# Reshaping a nanobody against a DUF952 domain-containing protein

This site on a DUF952 domain-containing protein poses a mixed chemical problem. Its strands and helices present hydrophobic side chains among charged groups and polar backbone, and a binder must compensate for any hydrogen bonds to water that it displaces. Every structure and binding outcome here is a computational prediction, not a measurement.

Target sequence: MSIILHIARRQDWEASVPYGYYEPDSLDTDGFIHCSTIGQTVDIANQFYANQQDLVLLCIDKYQTEAEVKYEVPACAGDEWAGSLFPRIYGPLNLSAVVLVVEFVPGEDGMFKLPAEIGWLIASLN

Starting nanobody: QVQLQESGGGLVQAGSSLRLACAATGSFLSIFNVGWYRQAPGKQRGMVAIILNGGGTIYADSVKGRFTISRDNAKNTVYLQMNSLKPEDTATYYCHALITVPEGGRAVLRFYWGQGTQVTVSS

Modelled complex:
């Protein structure tokens, strides 16, 4: 699967458009951009982003990124995520690698589910 | 201000072809996720085709092999070529795009819908 996902604040994505690169604070604090697989994203959103509004989901072709993508175990995750490999982008994200951007809003119960657009994208790759 | 304007709809017989166009006009910084959606009376709006950033395409199963989405970036226009039309293709067709516009000295992300163009396919 060439697609990895990133949960971004709308304003951070908006700020990246004039420059052509997305550079979130995690590049400074952690050294990479936190991504997830399609199978991981909803659980990550519900655990760490519950009830948050103004999010977008960046759908990234990892083979078009200029920066290196590595799959690594999160250092500060609890037992729930121990041993799970997460994609990480080690540098600024060129916007040309972003193939689709969707609204990522919680339902009435404050919980996320996978947007329909992601299902369509997955189906088109098969 | 940005507008999406659809054109090319009409009344045709089954088996005919139509070409829809969606033109983006106005001041904008970028256009992402351009697609065509359709809505028949009494039904929910459904995806027909999306052209991705980078040129990949997504189609609903019901239109694969009959419809082709394409883009002319020089004209900021997206096309939907609809071949072998069937009565079940009858719907209002809407263009949808994710567009970044300048507002108040900032880039602002907005989702835009066109006003729609009617396609009617008679048997």
């Amino acid at each position: 699967m060439s697609i990895i996902l990133h949960i971004a604040r709308r304003q951070d994505w908006e700020a990246s458009v004039p420059y052509g690169y997305y550079e979130p604070d995690s590049l400074d604090t952690d050294g990479f951009i936190h991504c997830s697989t399609i199978g991981q994203t909803v659980d990550i959103a519900n655990q760490f982003y519950a009830n948050q509004q103004d999010l977008v989901l960046l759908c990234i072709d990892k083979y078009q990124t200029e920066a290196e993508v590595k799959y690594e175990v999160p250092a500060c995750a609890g037992d729930e995520w121990a041993g799970s490999l997460f994609p990480r982008i080690y540098g600024p994200l060129n916007l040309s690698a972003v193939v689709l951007v969707v609204e990522f809003v919680p339902g009435e119960d404050g919980m996320f589910k996978l947007p329909a657009e992601i299902g369509w994208l997955i189906a088109s790759l098969n | 201000q940005v507008q999406l304007q659809e054109s090319g709809g009409g009344l045709v017989q089954a088996g005919s072809s139509l070409r829809l166009a969606c033109a983006a006009t106005g001041s904008f910084l970028s256009i992402f996720n351009v697609g065509w959606y359709r809505q028949a009376p009494g039904k929910q709006r459904g995806m027909v085709a999306i052209i991705l950033n980078g040129g990949g395409t997504i189609y609903a199963d019901s239109v694969k092999g009959r419809f082709t989405i394409s883009r002319d970036n020089a004209k900021n226009t997206v096309y939907l070529q609809m071949n072998s039309l069937k009565p079940e293709d009858t719907a209002t067709y809407y263009c949808h795009a994710l567009i970044t516009v300048p507002e108040g000295g900032r880039a602002v992300l907005r989702f835009y819908w066109g006003q729609g163009t009617q396609v009617t396919v008679s048997s």

Numbering is sequential along each chain, without an antibody scheme. Initially, the nanobody's binding loops, CDR1 to CDR3, surround target residues Val98 to Glu103. CDR3 also reaches the target helix bearing Trp13, while CDR2 and the framework meet the helix bearing Trp120.

## N33I and T100N

Does the N33I, T100N candidate outperform the starting design at binding?

Prediction: No, it underperforms badly. Binder Asn33 originally rests against target Leu100 and hydrogen-bonds to the Val101 backbone, while binder Thr100 touches target Val17. Isoleucine's side chain cannot make that bond, and asparagine lacks threonine's methyl group. Either loss could matter, but the candidate has no reliable pose to inspect.

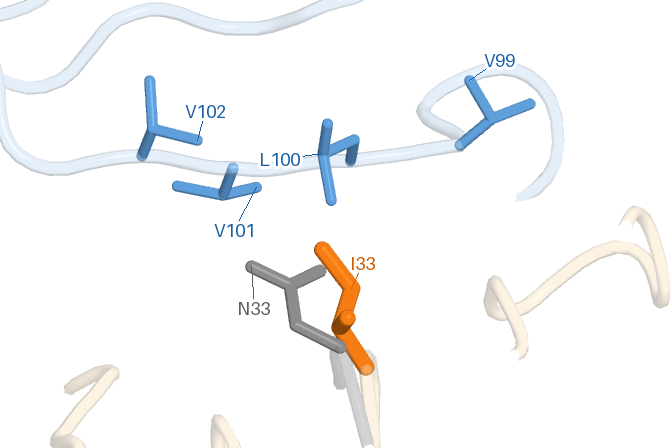
N33I overlaid on the earlier pose near target Leu100 and Val101, with the old side chain gray, the new one orange and target residues blue. Each close-up shows one of several predicted models, with close polar atoms joined by dashes; the text follows the consensus of the predictions, so the two can differ.

## S30G and L52I

Are S30G and L52I together affinity-enhancing or affinity-reducing?

Prediction: Strongly enhancing. In CDR1, Ser30 only grazes target Val17, and glycine makes no lasting contact. In CDR2, Ile52 keeps leucine's contact with target Leu100 and adds Val99.

Binder Asn33 gains a hydrogen bond to the target's Val99 backbone, and framework Tyr37 leaves target Trp120 to bond with Glu117. Binder Ile50 and Thr100 lose their contacts with target Trp120 and Val17, respectively. Glycine's flexibility may help CDR1 settle, though neither edit is isolated. This candidate becomes the current lead.

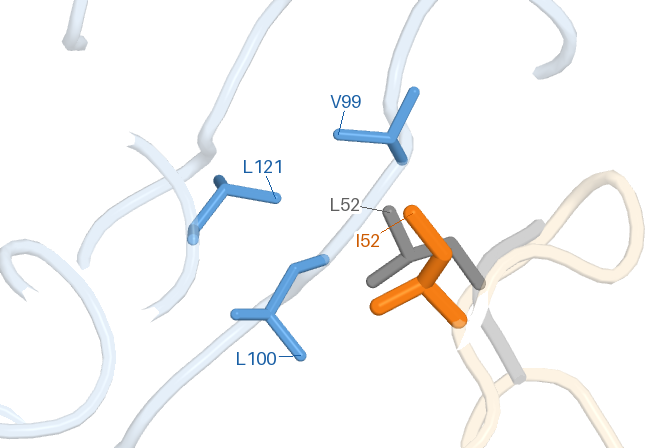
L52I beside target Val99, Leu100 and Leu121.

## A107P and F111R

In which direction do the CDR3 edits A107P and F111R push binding?

Prediction: Upward. Binder Ala107 merely brushes target Val17 and Pro18, whereas proline nestles against Glu14 and Pro18 and may stiffen the loop. Binder Phe111 lies against target Arg10, Val56, Val101 and Glu103; arginine exchanges that packing for a salt bridge with Glu103.

The pose shifts, bringing binder Phe32 onto target Trp13 and Val101 and returning binder Tyr37 to target Trp120. The two recently gained hydrogen bonds disappear. Rigidity, charge pairing or both could explain the gain, and both edits carry forward.

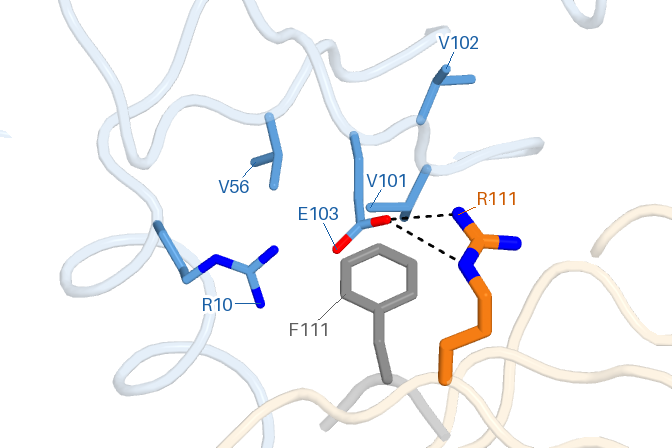
F111R near target Arg10, Val56, Val101 and Glu103.

## F32M

Does F32M make this binder stickier to the target?

Prediction: No, about equally sticky. In CDR1, Phe32 sits against target Trp13, Val98 and Val101. Methionine keeps both valines and trades Trp13 for Leu100, suggesting that a flexible hydrophobic chain can stand in for the ring. The current lead keeps Phe32.

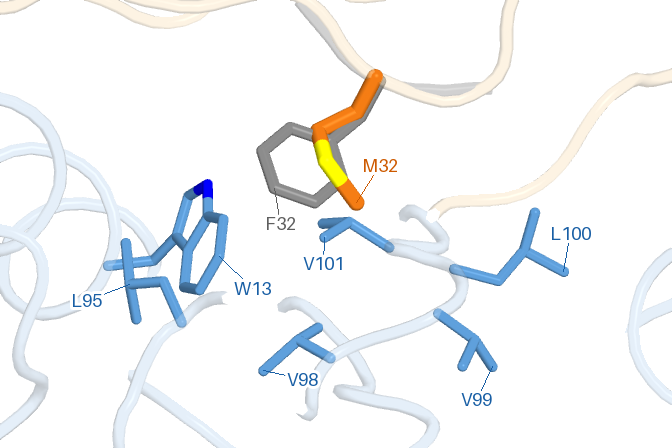
F32M among target Trp13, Val98, Leu100 and Val101.

## I52L

Does the I52L candidate outperform the current lead?

Prediction: Yes, it binds better. Binder Ile52 now touches target Met1 and Val99, while leucine reaches Met1, Leu100 and Leu121. Branching farther from the backbone may let it bridge strand and helix. This return to the starting residue is kept. It also suggests that S30G drives the earlier paired gain, although the intervening CDR3 edits leave that uncertain.

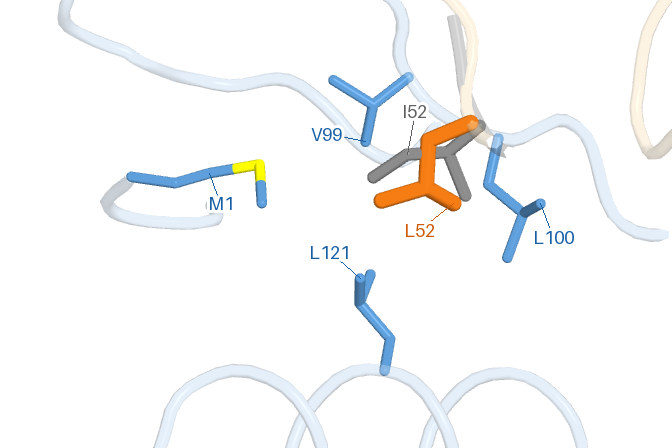
I52L among target Met1, Val99, Leu100 and Leu121.

## T57A and R106F

Should T57A with R106F enhance or reduce affinity?

Prediction: The pair reduces it sharply. Thr57 in CDR2 only skims target Ser124, and Arg106 in CDR3 has no stable partner. The candidate cannot be placed with confidence, and those sparse contacts do not explain why. Neither edit is kept.

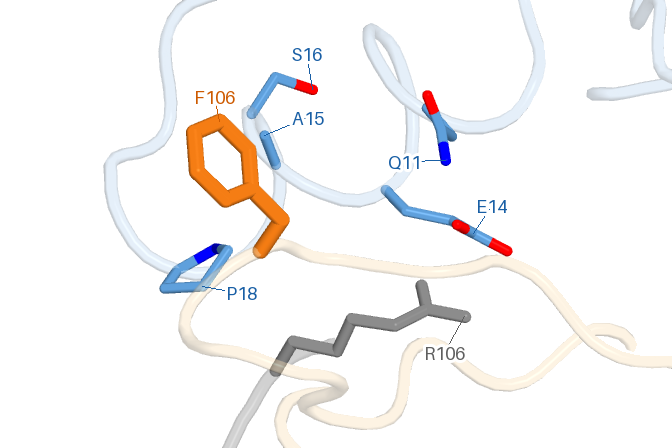
R106F overlaid on the earlier pose near target Glu14, Ala15 and Pro18.

## N53M and L109K

Which way do N53M and L109K move binding?

Prediction: Steeply downward. Asn53 in CDR2 hydrogen-bonds to the backbone of target Leu95 and Val98, and pairs backbone to backbone with Val99. Leu109 in CDR3 leans on target Glu14, its own backbone bonding to Arg10 and Glu14.

No dependable pose emerges. Methionine lacks asparagine's amide, and lysine may put positive charge near target Arg10, so either could be responsible. Both are dropped.

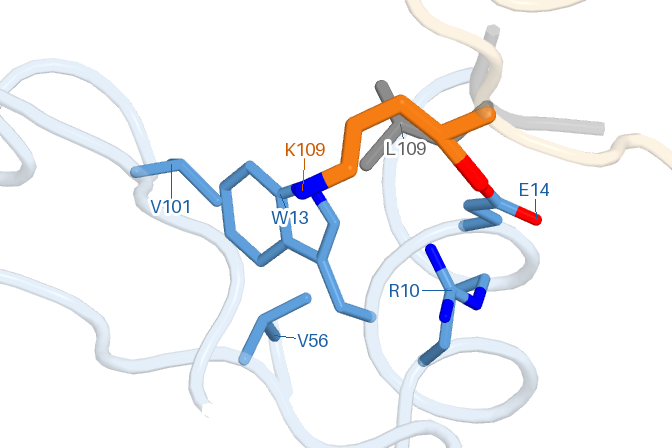
L109K near target Arg10, Trp13 and Glu14.

## F32Y and L52I

Do F32Y and L52I make the nanobody stickier?

Prediction: No, less sticky. Binder Tyr32 preserves the ring's contacts with target Trp13, Val98 and Val101 and adds a hydrogen bond to the Leu95 backbone. Binder Ile52 gives up target Leu100 and Leu121 for Val99. Since isoleucine alone trails leucine here, it plausibly accounts for the decline, which the added bond does not offset. The current lead stands.

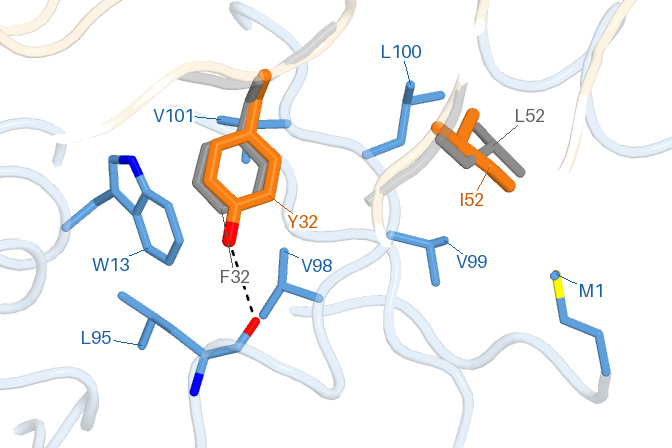
F32Y and L52I near target Met1, Trp13, Leu95 and Val98 to Val101.

## G30D and I58L

Does the G30D, I58L candidate bind better than the current lead?

Prediction: No, far worse. Binder Gly30 lightly touches target Val17, and aspartate finds no steady partner. Ile58 in CDR2 fits against target Trp120, Leu121 and Ser124, but in the shifted pose leucine only grazes Glu14, on another helix. Binder Leu52 loses target Met1 and Leu121, and binder Asn53 loses its bond to target Leu95. Added charge, reduced flexibility or altered branching could drive the displacement. Both edits are discarded.

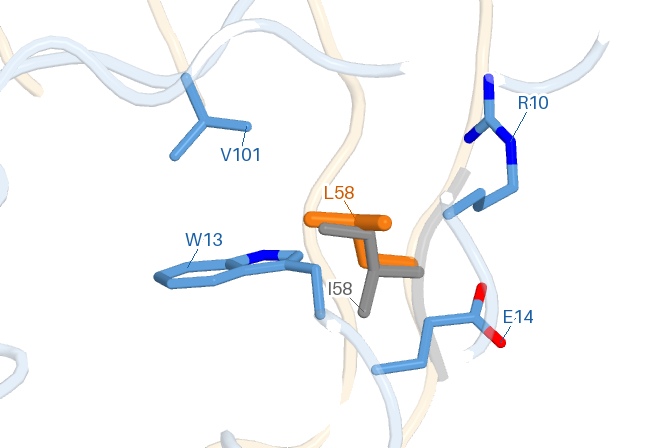
I58L near target Arg10, Trp13 and Glu14, with the old binder overlaid on the new pose.

## N33D and N53D

Are N33D and N53D expected to raise or lower affinity?

Prediction: To lower it greatly. Both binder asparagines bond to target backbone, Asn33 at Val101 and Asn53 at Leu95 and Val98. Aspartate has a similar shape, but its charged side chain cannot donate a hydrogen bond to a carbonyl and is costly to bury. That may be why no convincing complex forms in the model. The asparagines stay.

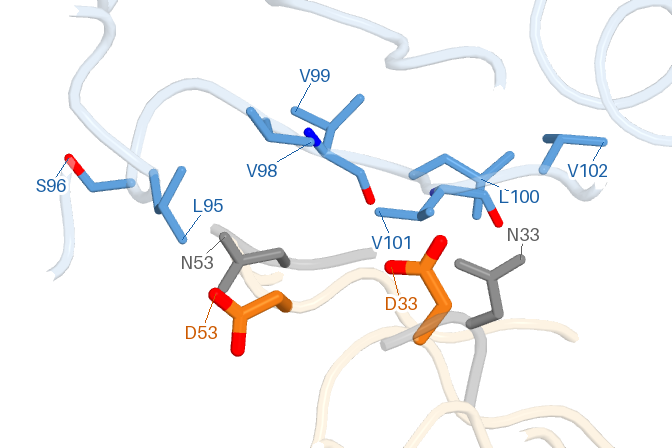
N33D and N53D overlaid on the earlier pose near target Leu95 and Val98 to Val102.

## G30V and N33G

In which direction do G30V and N33G send binding?

Prediction: Far downward. Binder Gly30 hardly meets target Val17, but valine would restrict the loop's backbone. Glycine at binder position 33 removes the side chain that packs against target Leu100 and Val101 and bonds to the latter. Without a trustworthy pose, both explanations remain tentative, and neither edit carries forward.

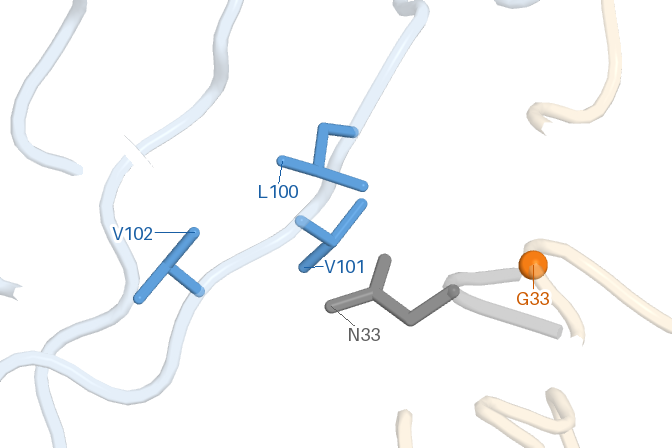
N33G overlaid on the earlier pose beside target Leu100, Val101 and Val102.

## F32W

Is the binder stickier with F32W?

Prediction: No, about the same. Binder Trp32 retains target Trp13 and Val101, exchanges Val98 for Val17 and Leu95, and adds a backbone-to-backbone bond with Val101. Meanwhile, binder Leu52 loses target Leu121, and binder Asn53 loses its bonds to target Leu95 and Val98. The larger ring's gains seem to be cancelled in CDR2, and Phe32 remains.

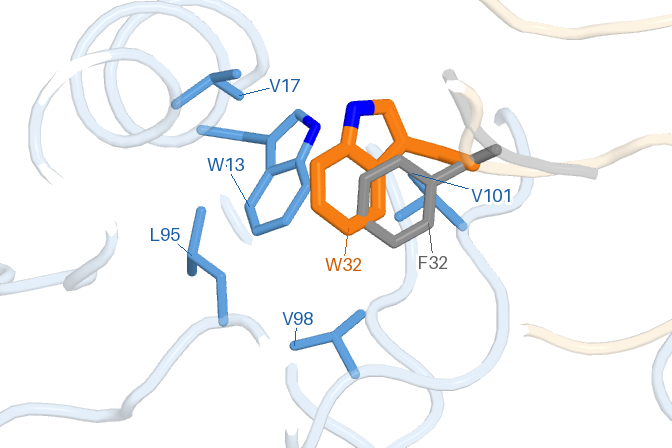
F32W among target Trp13, Val17, Leu95, Val98 and Val101.

## I58A and T100G

Does the candidate carrying I58A and T100G outperform the current lead?

Prediction: No, it falls far short. Alanine trims away most of the side chain that meets target Trp120, Leu121 and Ser124, while glycine removes the one touching target Val17. The binding mode becomes uncertain. Lost packing at either helix, or a looser CDR3, could be the cause, and both edits are set aside.

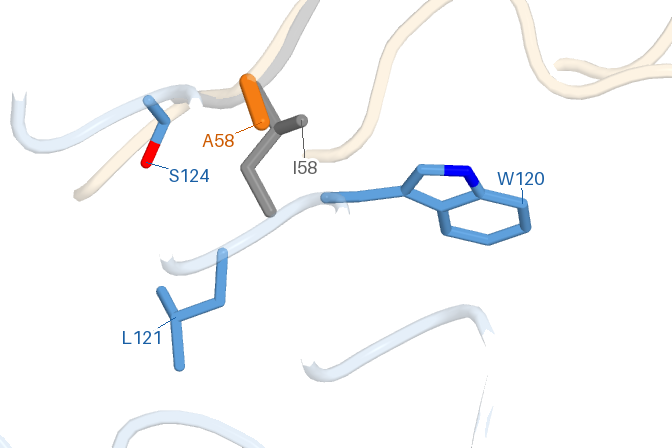
I58A overlaid on the earlier pose beside target Trp120, Leu121 and Ser124.

## F32N

Is F32N affinity-enhancing or affinity-reducing?

Prediction: Strongly reducing. A small polar amide replaces the ring lying against target Trp13, Val98 and Val101, and no reliable pose remains. Because methionine and tryptophan are both tolerated, this patch appears to need hydrophobic bulk more than one exact shape. The current lead is unchanged.

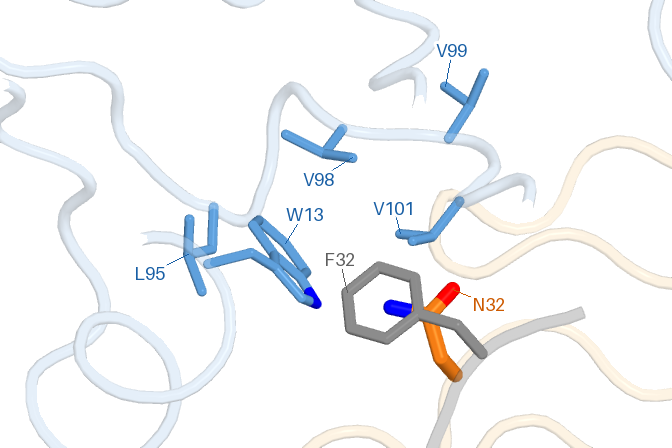
F32N overlaid on the earlier pose near target Trp13, Val98 and Val101.

## N33Q and P107L

Where do N33Q and P107L push binding?

Prediction: Sharply downward. Binder Gln33 still touches target Leu100 and bonds to the Val101 backbone, but no longer packs against Val101. Binder Leu107 only brushes target Ser16, Val17 and Pro18, losing proline's seat on Glu14 and Pro18.

The nanobody shifts: its Tyr37 and Met47 reach target Glu117, and its Ile50 reaches target Leu100. Binder Tyr37 and Ile50 leave target Trp120, and binder Phe32 leaves target Val101. The longer amide or the less constrained loop may disturb the fit, even though the hydrogen bond survives. Neither edit is adopted.

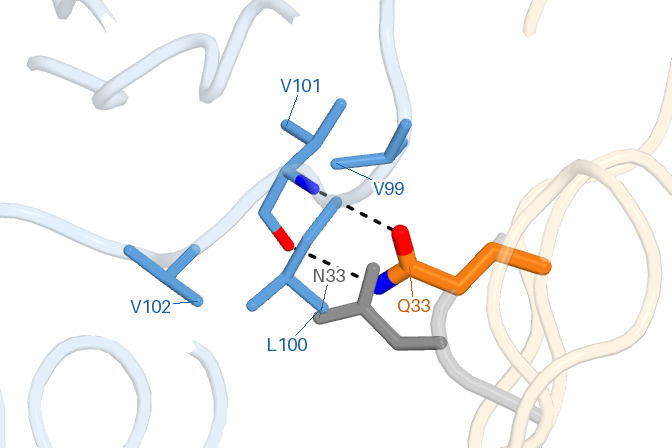
N33Q beside target Val99 to Val102.

## T100M

Does T100M make the binder stickier?

Prediction: No, much less sticky. Thr100 in CDR3 rests against target Val17, and methionine leaves the model without a credible pose. Its longer chain may not fit, or the loop may depend on threonine's branching or hydroxyl group; this one contact cannot distinguish these causes. Threonine stays.

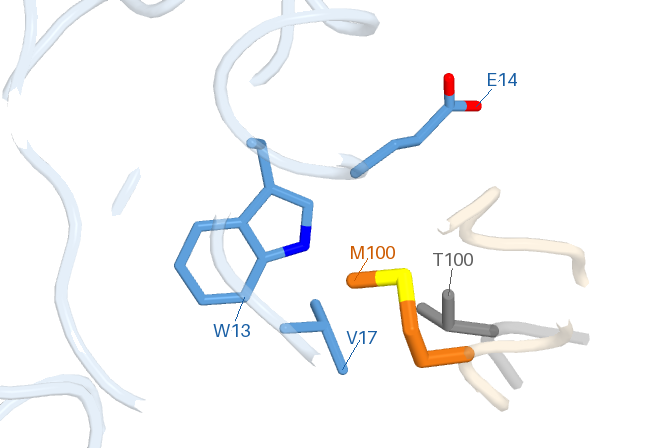
T100M overlaid on the earlier pose near target Trp13, Glu14 and Val17.

## N33F and L98F

Does the N33F, L98F candidate outdo the current lead at binding?

Prediction: No, it underperforms by a wide margin. Phenylalanine cannot reproduce binder Asn33's hydrogen bond to target Val101. Leu98 in CDR3 only skims that same valine, so two new rings might crowd the area, although the candidate's placement is too uncertain to tell. Neither edit is retained.

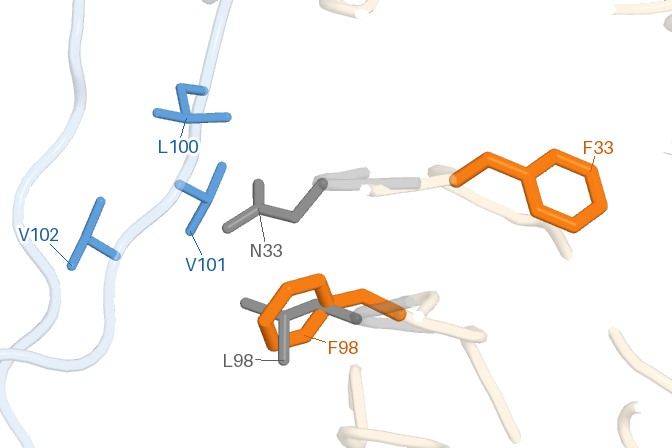
N33F and L98F overlaid on the earlier pose beside target Leu100, Val101 and Val102.

## What this target wants from a binder

The best design overall carries S30G, A107P and F111R, with Leu52 restored. Its interface is modelled with confidence, and it is predicted to bind far better than the starting nanobody.

Final sequence: QVQLQESGGGLVQAGSSLRLACAATGSFLGIFNVGWYRQAPGKQRGMVAIILNGGGTIYADSVKGRFTISRDNAKNTVYLQMNSLKPEDTATYYCHALITVPEGGRPVLRRYWGQGTQVTVSS

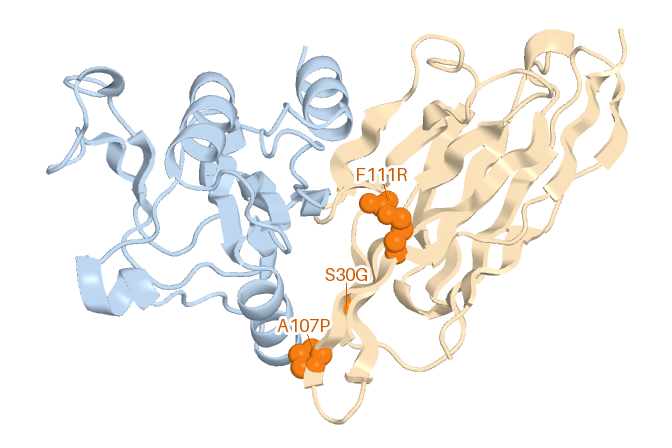
The final complex, with the target pale blue, the binder pale orange and side chains that differ from the start as orange spheres.

At the centre of the site, the predictions favor short, neutral amides at binder positions 33 and 53, bonding to the target backbone at Leu95, Val98 and Val101. Around these they favor hydrophobic packing. Binder position 32 accepts phenylalanine, methionine or tryptophan beside target Val101, and position 52 prefers leucine to isoleucine. Binder Ile58 joins Tyr37, Met47 and Ile50 around target Trp120.

In CDR3, the favored combination places binder Thr100 against target Val17, binder Pro107 and Leu109 against target Glu14, and binder Arg111 in a salt bridge with target Glu103. Gly30 in CDR1 accompanies these while making little contact.

The clearest changes to avoid in the binder are a small polar residue at 32 and methionine at 100, each unfavorable alone. The predictions also disfavor candidates that replace Asn33, Asn53 or Ile58, even conservatively, though that evidence, like the support for Gly30, Pro107 and Arg111, comes from paired edits.